The binder covers a largely helical face of a DUF922 domain-containing protein from an unclassified Rhodanobacter. This surface mixes nonpolar side chains with charged ones and has a loop at its edge. The binder is a nanobody, numbered sequentially along its chain rather than by an antibody convention.

Target sequence: MGLRIRQVLAAVVIGTTSCVASANDVLLVHYDIVGKSANDLRQELNTKGPTDKDGKRFDGITQWHVAWTFHYAPTTEGCKLTEIRTSVEGTTTLPRWVDGSNASNSLIRKWQDYMAALSLHEDGHYAHGVGAAKEIEALGQSFHVSDNCSTIAKAFNDQASSILERYKAMDATYDNDTNHGQTQGARFP

Starting nanobody: QVQLVESGGGLVQAGGSLRLSCAASGSNYIFLISGWYRQAPGKERELVAAILLDGSTNYADSVKGRFTISRDNAKNTVYLQMNSLKPEDTAVYYCNFLAADISSSDGSSHPYWGKGTPVTVSS

In silico complex, binder last:
Amino acid sequence: MGLRIRQVLAAVVIGTTSCVASANDVLLVHYDIVGKSANDLRQELNTKGPTDKDGKRFDGITQWHVAWTFHYAPTTEGCKLTEIRTSVEGTTTLPRWVDGSNASNSLIRKWQDYMAALSLHEDGHYAHGVGAAKEIEALGQSFHVSDNCSTIAKAFNDQASSILERYKAMDATYDNDTNHGQTQGARFP
Amino acid sequence: QVQLVESGGGLVQAGGSLRLSCAASGSNYIFLISGWYRQAPGKERELVAAILLDGSTNYADSVKGRFTISRDNAKNTVYLQMNSLKPEDTAVYYCNFLAADISSSDGSSHPYWGKGTPVTVSS
Repeated sequence: MGLRIRQVLAAVVIGTTSCVASANDVLLVHYDIVGKSANDLRQELNTKGPTDKDGKRFDGITQWHVAWTFHYAPTTEGCKLTEIRTSVEGTTTLPRWVDGSNASNSLIRKWQDYMAALSLHEDGHYAHGVGAAKEIEALGQSFHVSDNCSTIAKAFNDQASSILERYKAMDATYDNDTNHGQTQGARFP
Repeated sequence: QVQLVESGGGLVQAGGSLRLSCAASGSNYIFLISGWYRQAPGKERELVAAILLDGSTNYADSVKGRFTISRDNAKNTVYLQMNSLKPEDTAVYYCNFLAADISSSDGSSHPYWGKGTPVTVSS
């Protein structure tokens, strides 16, 4: 099975900025493959596909990163967050079949169906980053401490990091639950 | 637990339109992906369309330009507008949600499937 995700990286930023709305962005990168048969294409995927940090090769890979910034202010009862914003950045690497115009219609159809399913599987990895960001924003909307403002940044960052860790675990389980996208149709040939 | 209820299927002549709906029940979930698959008799289930939490969409090539997926977040409902229907679109249509449980500490997300709604396109 060549479908796999892999890198999740948390970033924590503490600041006093007037933030614009959350920004979500996925950079799509292709590697070119060539072939006139299913076997040709499978061999190209197996040799040219992206690798994770351990060198394991996959047909597609998605990396995502969540960052957040917030402001806070004293209250009569302690300290509260006054602003929270998040961003999610992702890179998805997918194959591109560059010489398929002369291939059989049945192979072209099978490739198209595979690419739709593989793309959806990779989108599912990115969606975990978006989910983490959404929960971190929700946490920040009403976040407060009854101490003073010297503790709120650590308290918030600890809880935001716990949310992020939970989504990293969900993202790993997602591959197991989908058999690396196969239950979503990401099977080639 | 998440339960999905599809509606809007039926019989339609080629060239016609249908709109499918799928409502998710459950108050403690974030729906990361919502979408539609279909399965014709004797064939494997195939992706039709999906919409992600951030609003981006994914379509099978066979339906691009004819089908449109959309979502109403307030109702936890996903819609599939199917235009210019062809006999090849005849299948049972299943909605599918990838749901993250926000009330649990176990950190799991799972796909959930509807029971299916049949669509028949007569020539």

At the start, CDR1, CDR2 and part of the framework lie along the target's Gln112 to Lys134 stretch, while CDR3 reaches its Met170, Tyr174 and Asp177. All structures and binding effects here are computed, and none has been tested by experiment.

## Design 1: Ala100Leu

Ala100Leu in CDR3 is expected to hurt binding badly. Alanine rests on the target's Met170, and leucine also reaches Tyr167. However, the binder's Ser109 moves its hydrogen bonding from the target's His128 to Asp177, and the binder's His110 loses its bond to Asp177. The extra bulk may unsettle the loop.

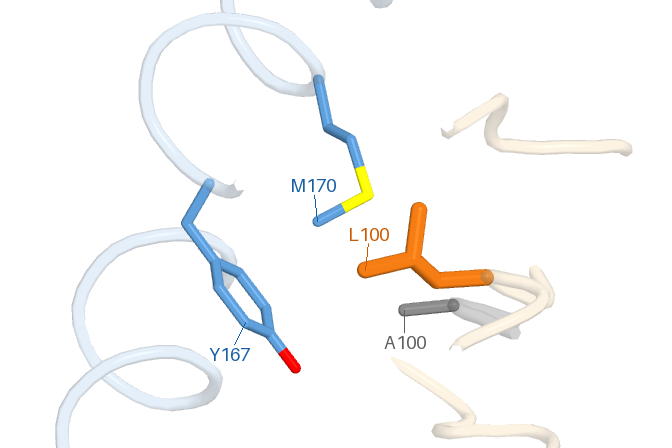
Ala100Leu beside Tyr167 and Met170, with the old side chain gray, the new one orange and target residues blue. These views use one predicted model apiece and draw its polar contacts as dashes; some don't hold up in repeat predictions, and the text doesn't count them.

## Design 2: Asn58Val

Asn58Val in CDR2 comes out ahead in the prediction and becomes the current lead. Asparagine only grazes the target's Ala116, Ser119, Leu120 and Asp123, whereas valine packs against Ala116 and Leu120. The binder's Leu52 also settles onto Leu120, though His110 loses its hydrogen bond to the target's Asp177. A compact nonpolar group seems to suit this hydrophobic patch.

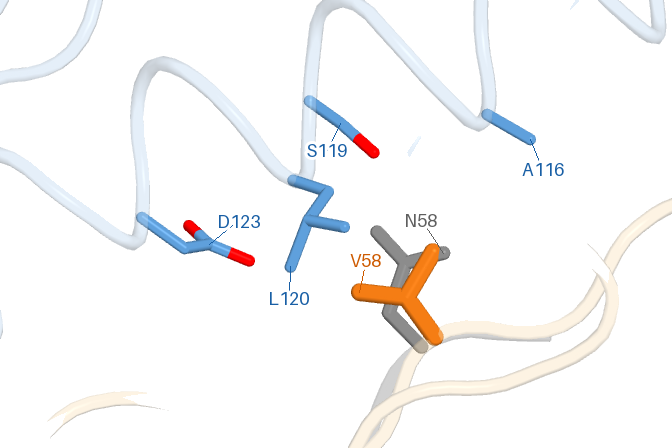
Asn58Val with the target's Ala116, Ser119, Leu120 and Asp123.

## Design 3: Val58Leu

With Val58Leu, the nanobody is predicted to bind more weakly than the current lead. Leucine keeps valine's contacts with the target's Ala116 and Leu120 and adds Ser119. But the binder's Leu52 comes off Leu120 and its Leu53 off Lys134, suggesting that the longer side chain displaces CDR2.

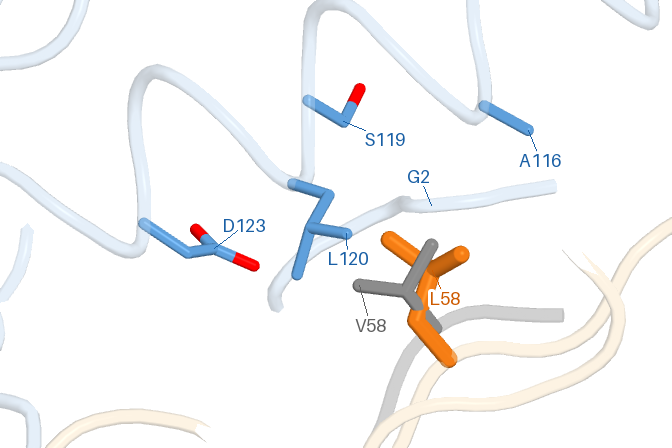
Val58Leu near the target's Ala116, Ser119, Leu120 and Asp123.

## Design 4: Leu52Tyr

Leu52Tyr in CDR2 is expected to reduce affinity. Leucine lies against the target's Leu120 and Asp123; tyrosine instead meets Tyr126, Ala127 and Val130 and hydrogen-bonds to Asn24. The binder shifts, and its Ile33 trades Leu120 and Gly124 for Ala127. The ring is probably too large for the original arrangement.

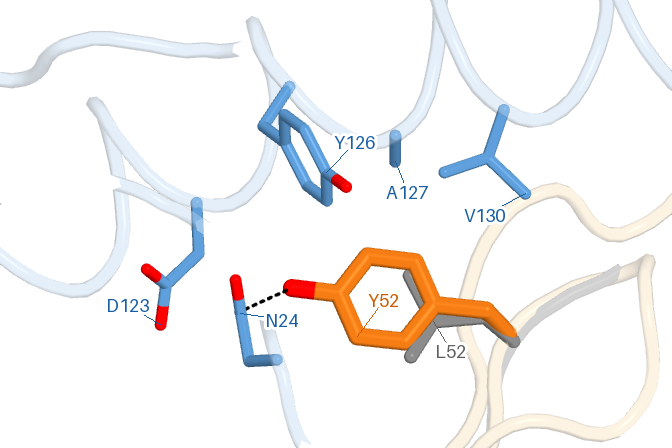
Leu52Tyr near the target's Asn24, Asp123, Tyr126, Ala127 and Val130, with the old binder laid onto the new pose.

## Design 5: Asp101Tyr

Asp101Tyr in CDR3 falls far behind in the prediction. Aspartate brushes the target's Met170, while tyrosine finds no lasting partner. The binder's Ser109 and His110 gain hydrogen bonds to the Met170 backbone and Asp177, respectively, and its Leu52 leaves the target's Leu120. These changes do not clearly explain so large a loss.

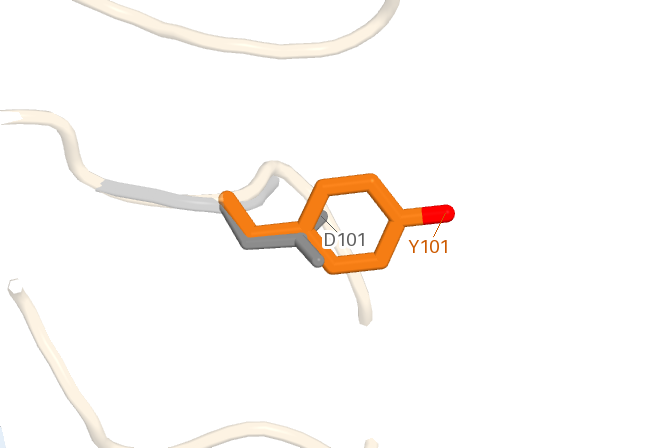
Asp101Tyr, with no target residue close enough to draw.

## Design 6: Ser109Arg

Ser109Arg in CDR3 is predicted to weaken binding greatly. Serine hydrogen-bonds to the target's His128 and touches Met170. Arginine forms a salt bridge with Asp123 and a backbone hydrogen bond to Asp25, but in a different binding pose. The long, charged side chain may not fit the original site.

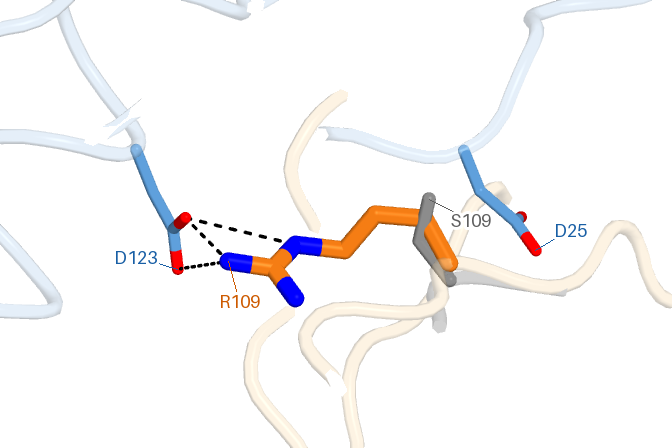
Ser109Arg with the target's Asp25 and Asp123, the old binder laid onto the new pose.

## Design 7: Ile33Arg

Ile33Arg in CDR1 is expected to cut affinity sharply. Isoleucine packs against the target's Leu120 and Gly124, and with arginine the binder cannot be placed reliably. Burying a charge on this nonpolar surface is a likely cost.

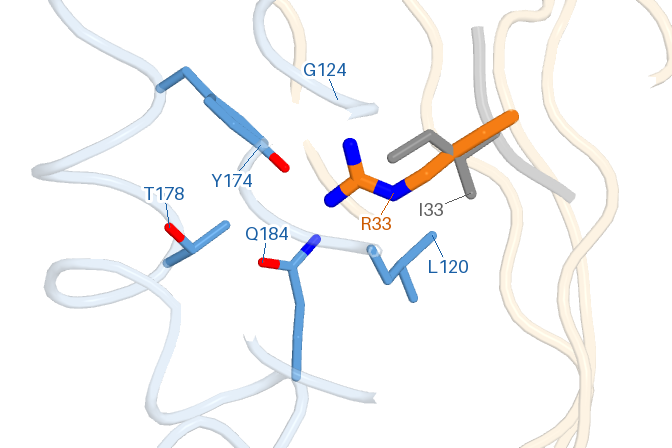
Ile33Arg laid onto the earlier pose, near the target's Leu120, Gly124, Tyr174, Thr178 and Gln184.

## Design 8: Val58Thr

Val58Thr comes out far behind the current lead in the prediction. Threonine retains valine's contact with the target's Ala116 but loses Leu120. The two side chains are similar in shape, so replacing a methyl with a hydroxyl probably matters: this spot appears to need nonpolar character as well as modest size.

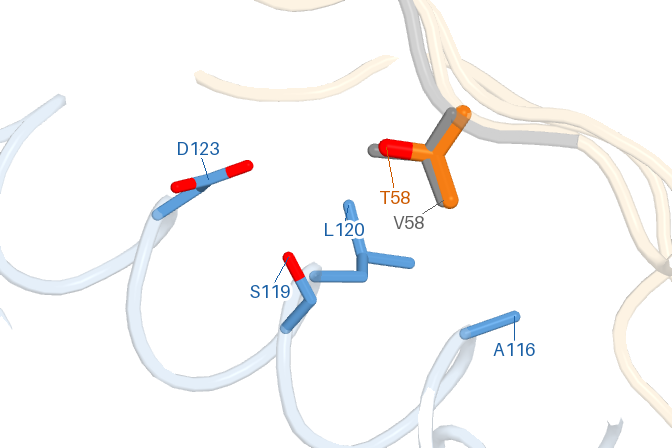
Val58Thr with the target's Ala116, Ser119, Leu120 and Asp123.

## Design 9: Asp54Leu

For Asp54Leu in CDR2, much weaker binding is predicted. Aspartate in the current lead skims the target's Tyr126 and Val130, and leucine packs on Val130. New contacts also appear elsewhere, including a backbone hydrogen bond from the binder's Arg45 to the target's Arg187. These gains leave the result unexplained.

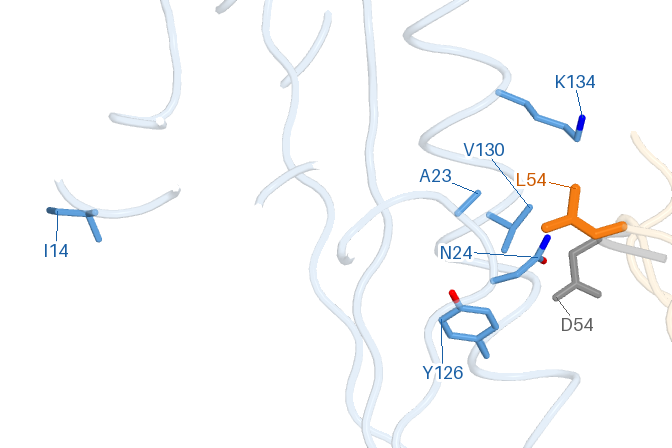
Asp54Leu near the target's Tyr126, Val130 and Lys134.

## Design 10: Tyr59Pro

Tyr59Pro in CDR2 is expected to hurt considerably. Tyrosine makes only glancing contact with the target's Ala116, and proline makes no steady contact. The binder's Val58 loses Ala116 and its Leu52 loses Leu120. Proline restricts the backbone and cannot donate a backbone hydrogen bond, so it may distort the strand that positions these residues.

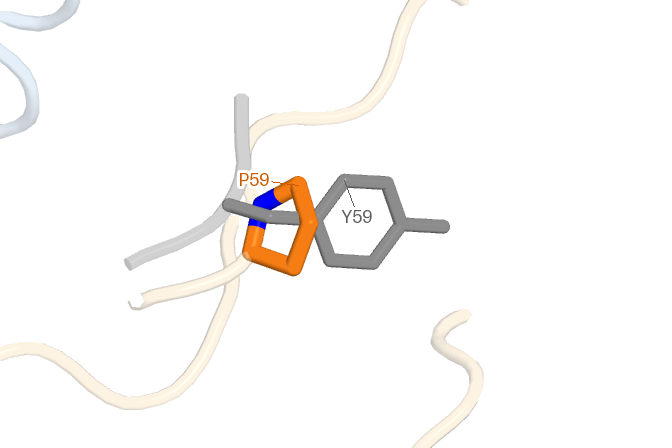
Tyr59Pro, with no target residue within drawing distance.

## Design 11: Gly107Arg

Gly107Arg in CDR3 is expected to enhance affinity, and the current lead now carries Asn58Val + Gly107Arg. Glycine offers just a backbone hydrogen bond to the backbone of the target's Met170. Arginine keeps it, packs along Arg166 and Ala169, and hydrogen-bonds to the Glu165 backbone. Its length and polar tip plausibly let it engage more of this helix.

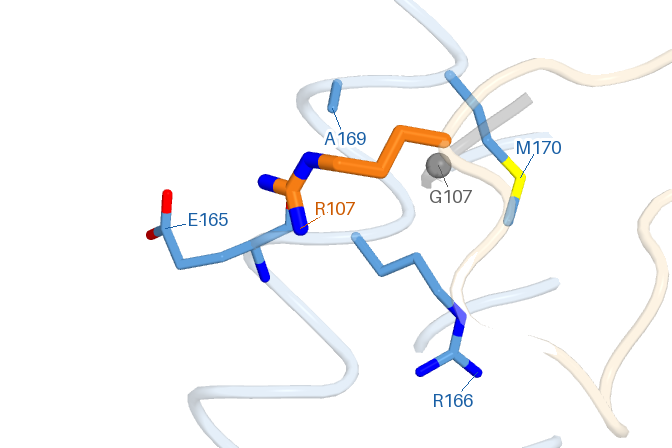
Gly107Arg with the target's Glu165, Arg166, Ala169 and Met170.

## Design 12: Leu32Tyr

The prediction puts Leu32Tyr in CDR1 far behind. Leucine sits against the target's Ala127 and His128, while the tyrosine variant has no dependable pose. There may be too little room for a rigid ring with a polar tip.

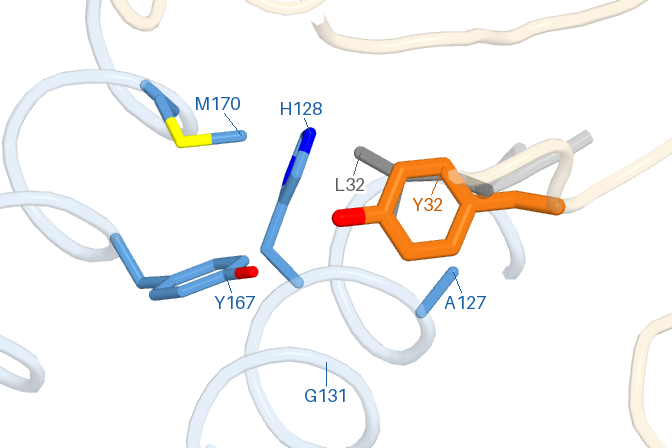
Leu32Tyr among the target's Ala127, His128, Gly131, Tyr167 and Met170.

## Design 13: Leu98Tyr

Leu98Tyr in CDR3 is predicted to bind more tightly and joins Asn58Val + Gly107Arg in the current lead. Tyrosine keeps leucine's packing on the target's Tyr174 and adds both packing and a hydrogen bond with Asp177, a natural partner for its hydroxyl.

The binder's Arg107 also rearranges. It gives up Ala169 and the backbone bond to Met170, packs on Met170, and forms a salt bridge with the target's Glu135, despite lying near the positive Arg166. The binder's Ile33 leaves Leu120. The benefit may therefore be partly indirect.

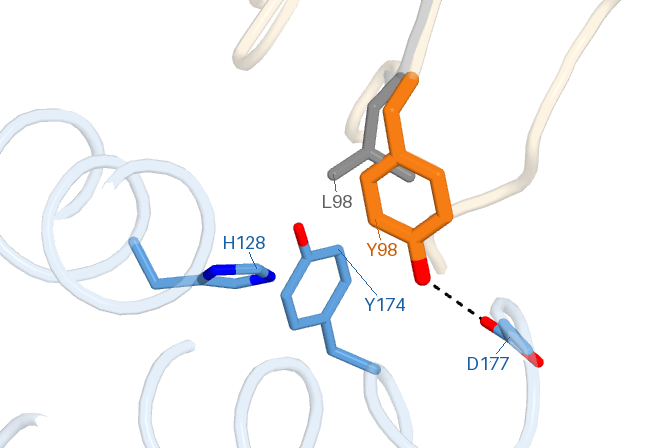
Leu98Tyr with the target's His128, Tyr174 and Asp177.

## Design 14: Ile33Ser

A large drop in affinity is predicted for Ile33Ser. Isoleucine now packs against the target's Gly124 and Tyr174, whereas serine hydrogen-bonds to Glu89 in a different pose. Together with the arginine result, this suggests that a hydrophobic side chain here helps seat the binder.

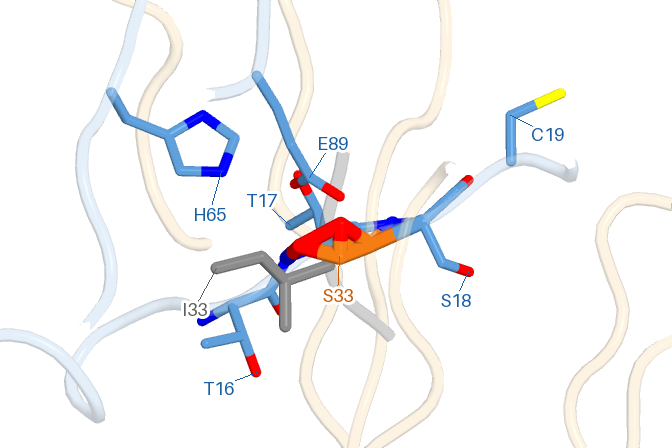
Ile33Ser near the target's His65 and Glu89, with the old binder laid onto the new pose.

## Design 15: Ser109Phe

Ser109Phe leaves predicted binding essentially unchanged and is not kept. Serine by now only lightly touches the target's His128, Met170 and Asp177. Phenylalanine packs on His128, Tyr167 and Met170, and the binder's Pro111 gains Asp177. However, the binder's Ala100 and Arg107 lose their packing on Met170, and Arg107 also loses it on Arg166, so the gains and losses may cancel.

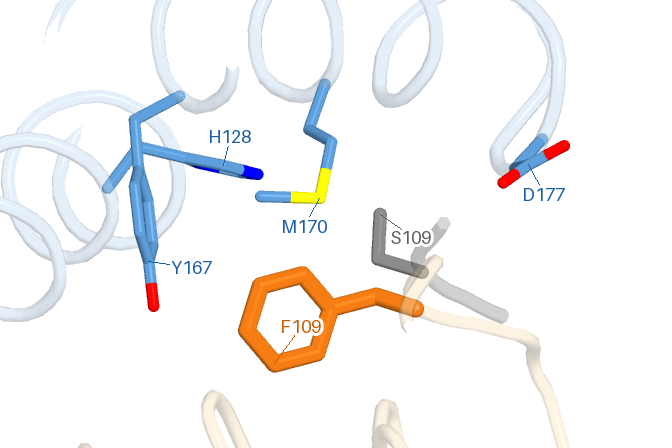
Ser109Phe with the target's His128, Tyr167, Met170 and Asp177.

## Design 16: Ile30Val

Ile30Val in CDR1 comes out level in the prediction, and the current lead stands. Isoleucine just reaches the target's Gly131, Glu135 and Tyr167, and valine grazes only Tyr167. With so little contact, trimming the side chain probably changes little.

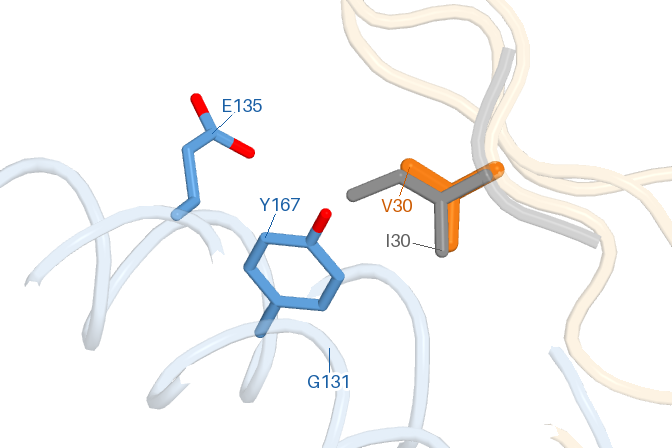
Ile30Val near the target's Gly131, Glu135 and Tyr167.

## What the predictions favor

The best design overall is Design 13, carrying Asn58Val + Leu98Tyr + Gly107Arg. It is predicted to bind much more tightly than the starting nanobody, with a confidently modeled interface.

Final nanobody: QVQLVESGGGLVQAGGSLRLSCAASGSNYIFLISGWYRQAPGKERELVAAILLDGSTVYADSVKGRFTISRDNAKNTVYLQMNSLKPEDTAVYYCNFYAADISSSDRSSHPYWGKGTPVTVSS

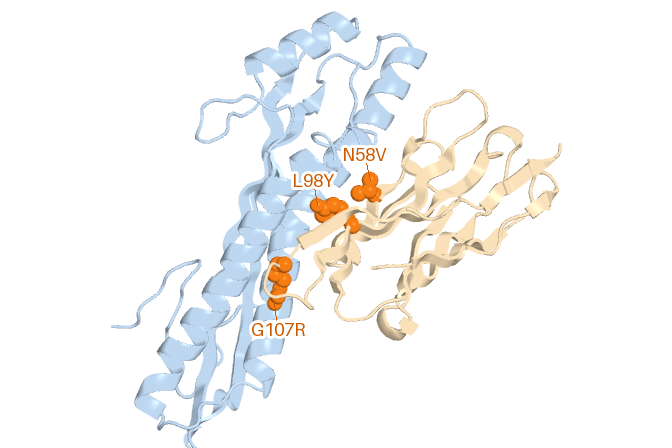
The final complex, with the target pale blue, the binder pale orange and the side chains that differ from the start as orange spheres.

The predictions favor aliphatic side chains along the target's Ala116 to His128 stretch. The binder's Leu47, Ala50, Leu52 and Val58 gather around Leu120, Ile33 covers Gly124 and Tyr174, and Leu32 meets Ala127 and His128. Position 58 does best with a compact nonpolar residue, valine outperforming asparagine, threonine and leucine.

In CDR3, the models favor tyrosine at 98 for the target's Tyr174 and Asp177, a small residue at 100 against Met170, and arginine at 107 within reach of Glu135. The framework adds polar links, Glu44 to the target's Arg187 and Asp61 to its Gln112, though these positions were not varied.

The predictions argue against tyrosine at binder positions 32, 52 and 101, charged or small polar residues at 33, proline at 59, leucine at 54 and arginine at 109. Valine at 30 and phenylalanine at 109 are tolerated without gain. New contacts tend to be favored when they preserve the pose and most of the surrounding packing.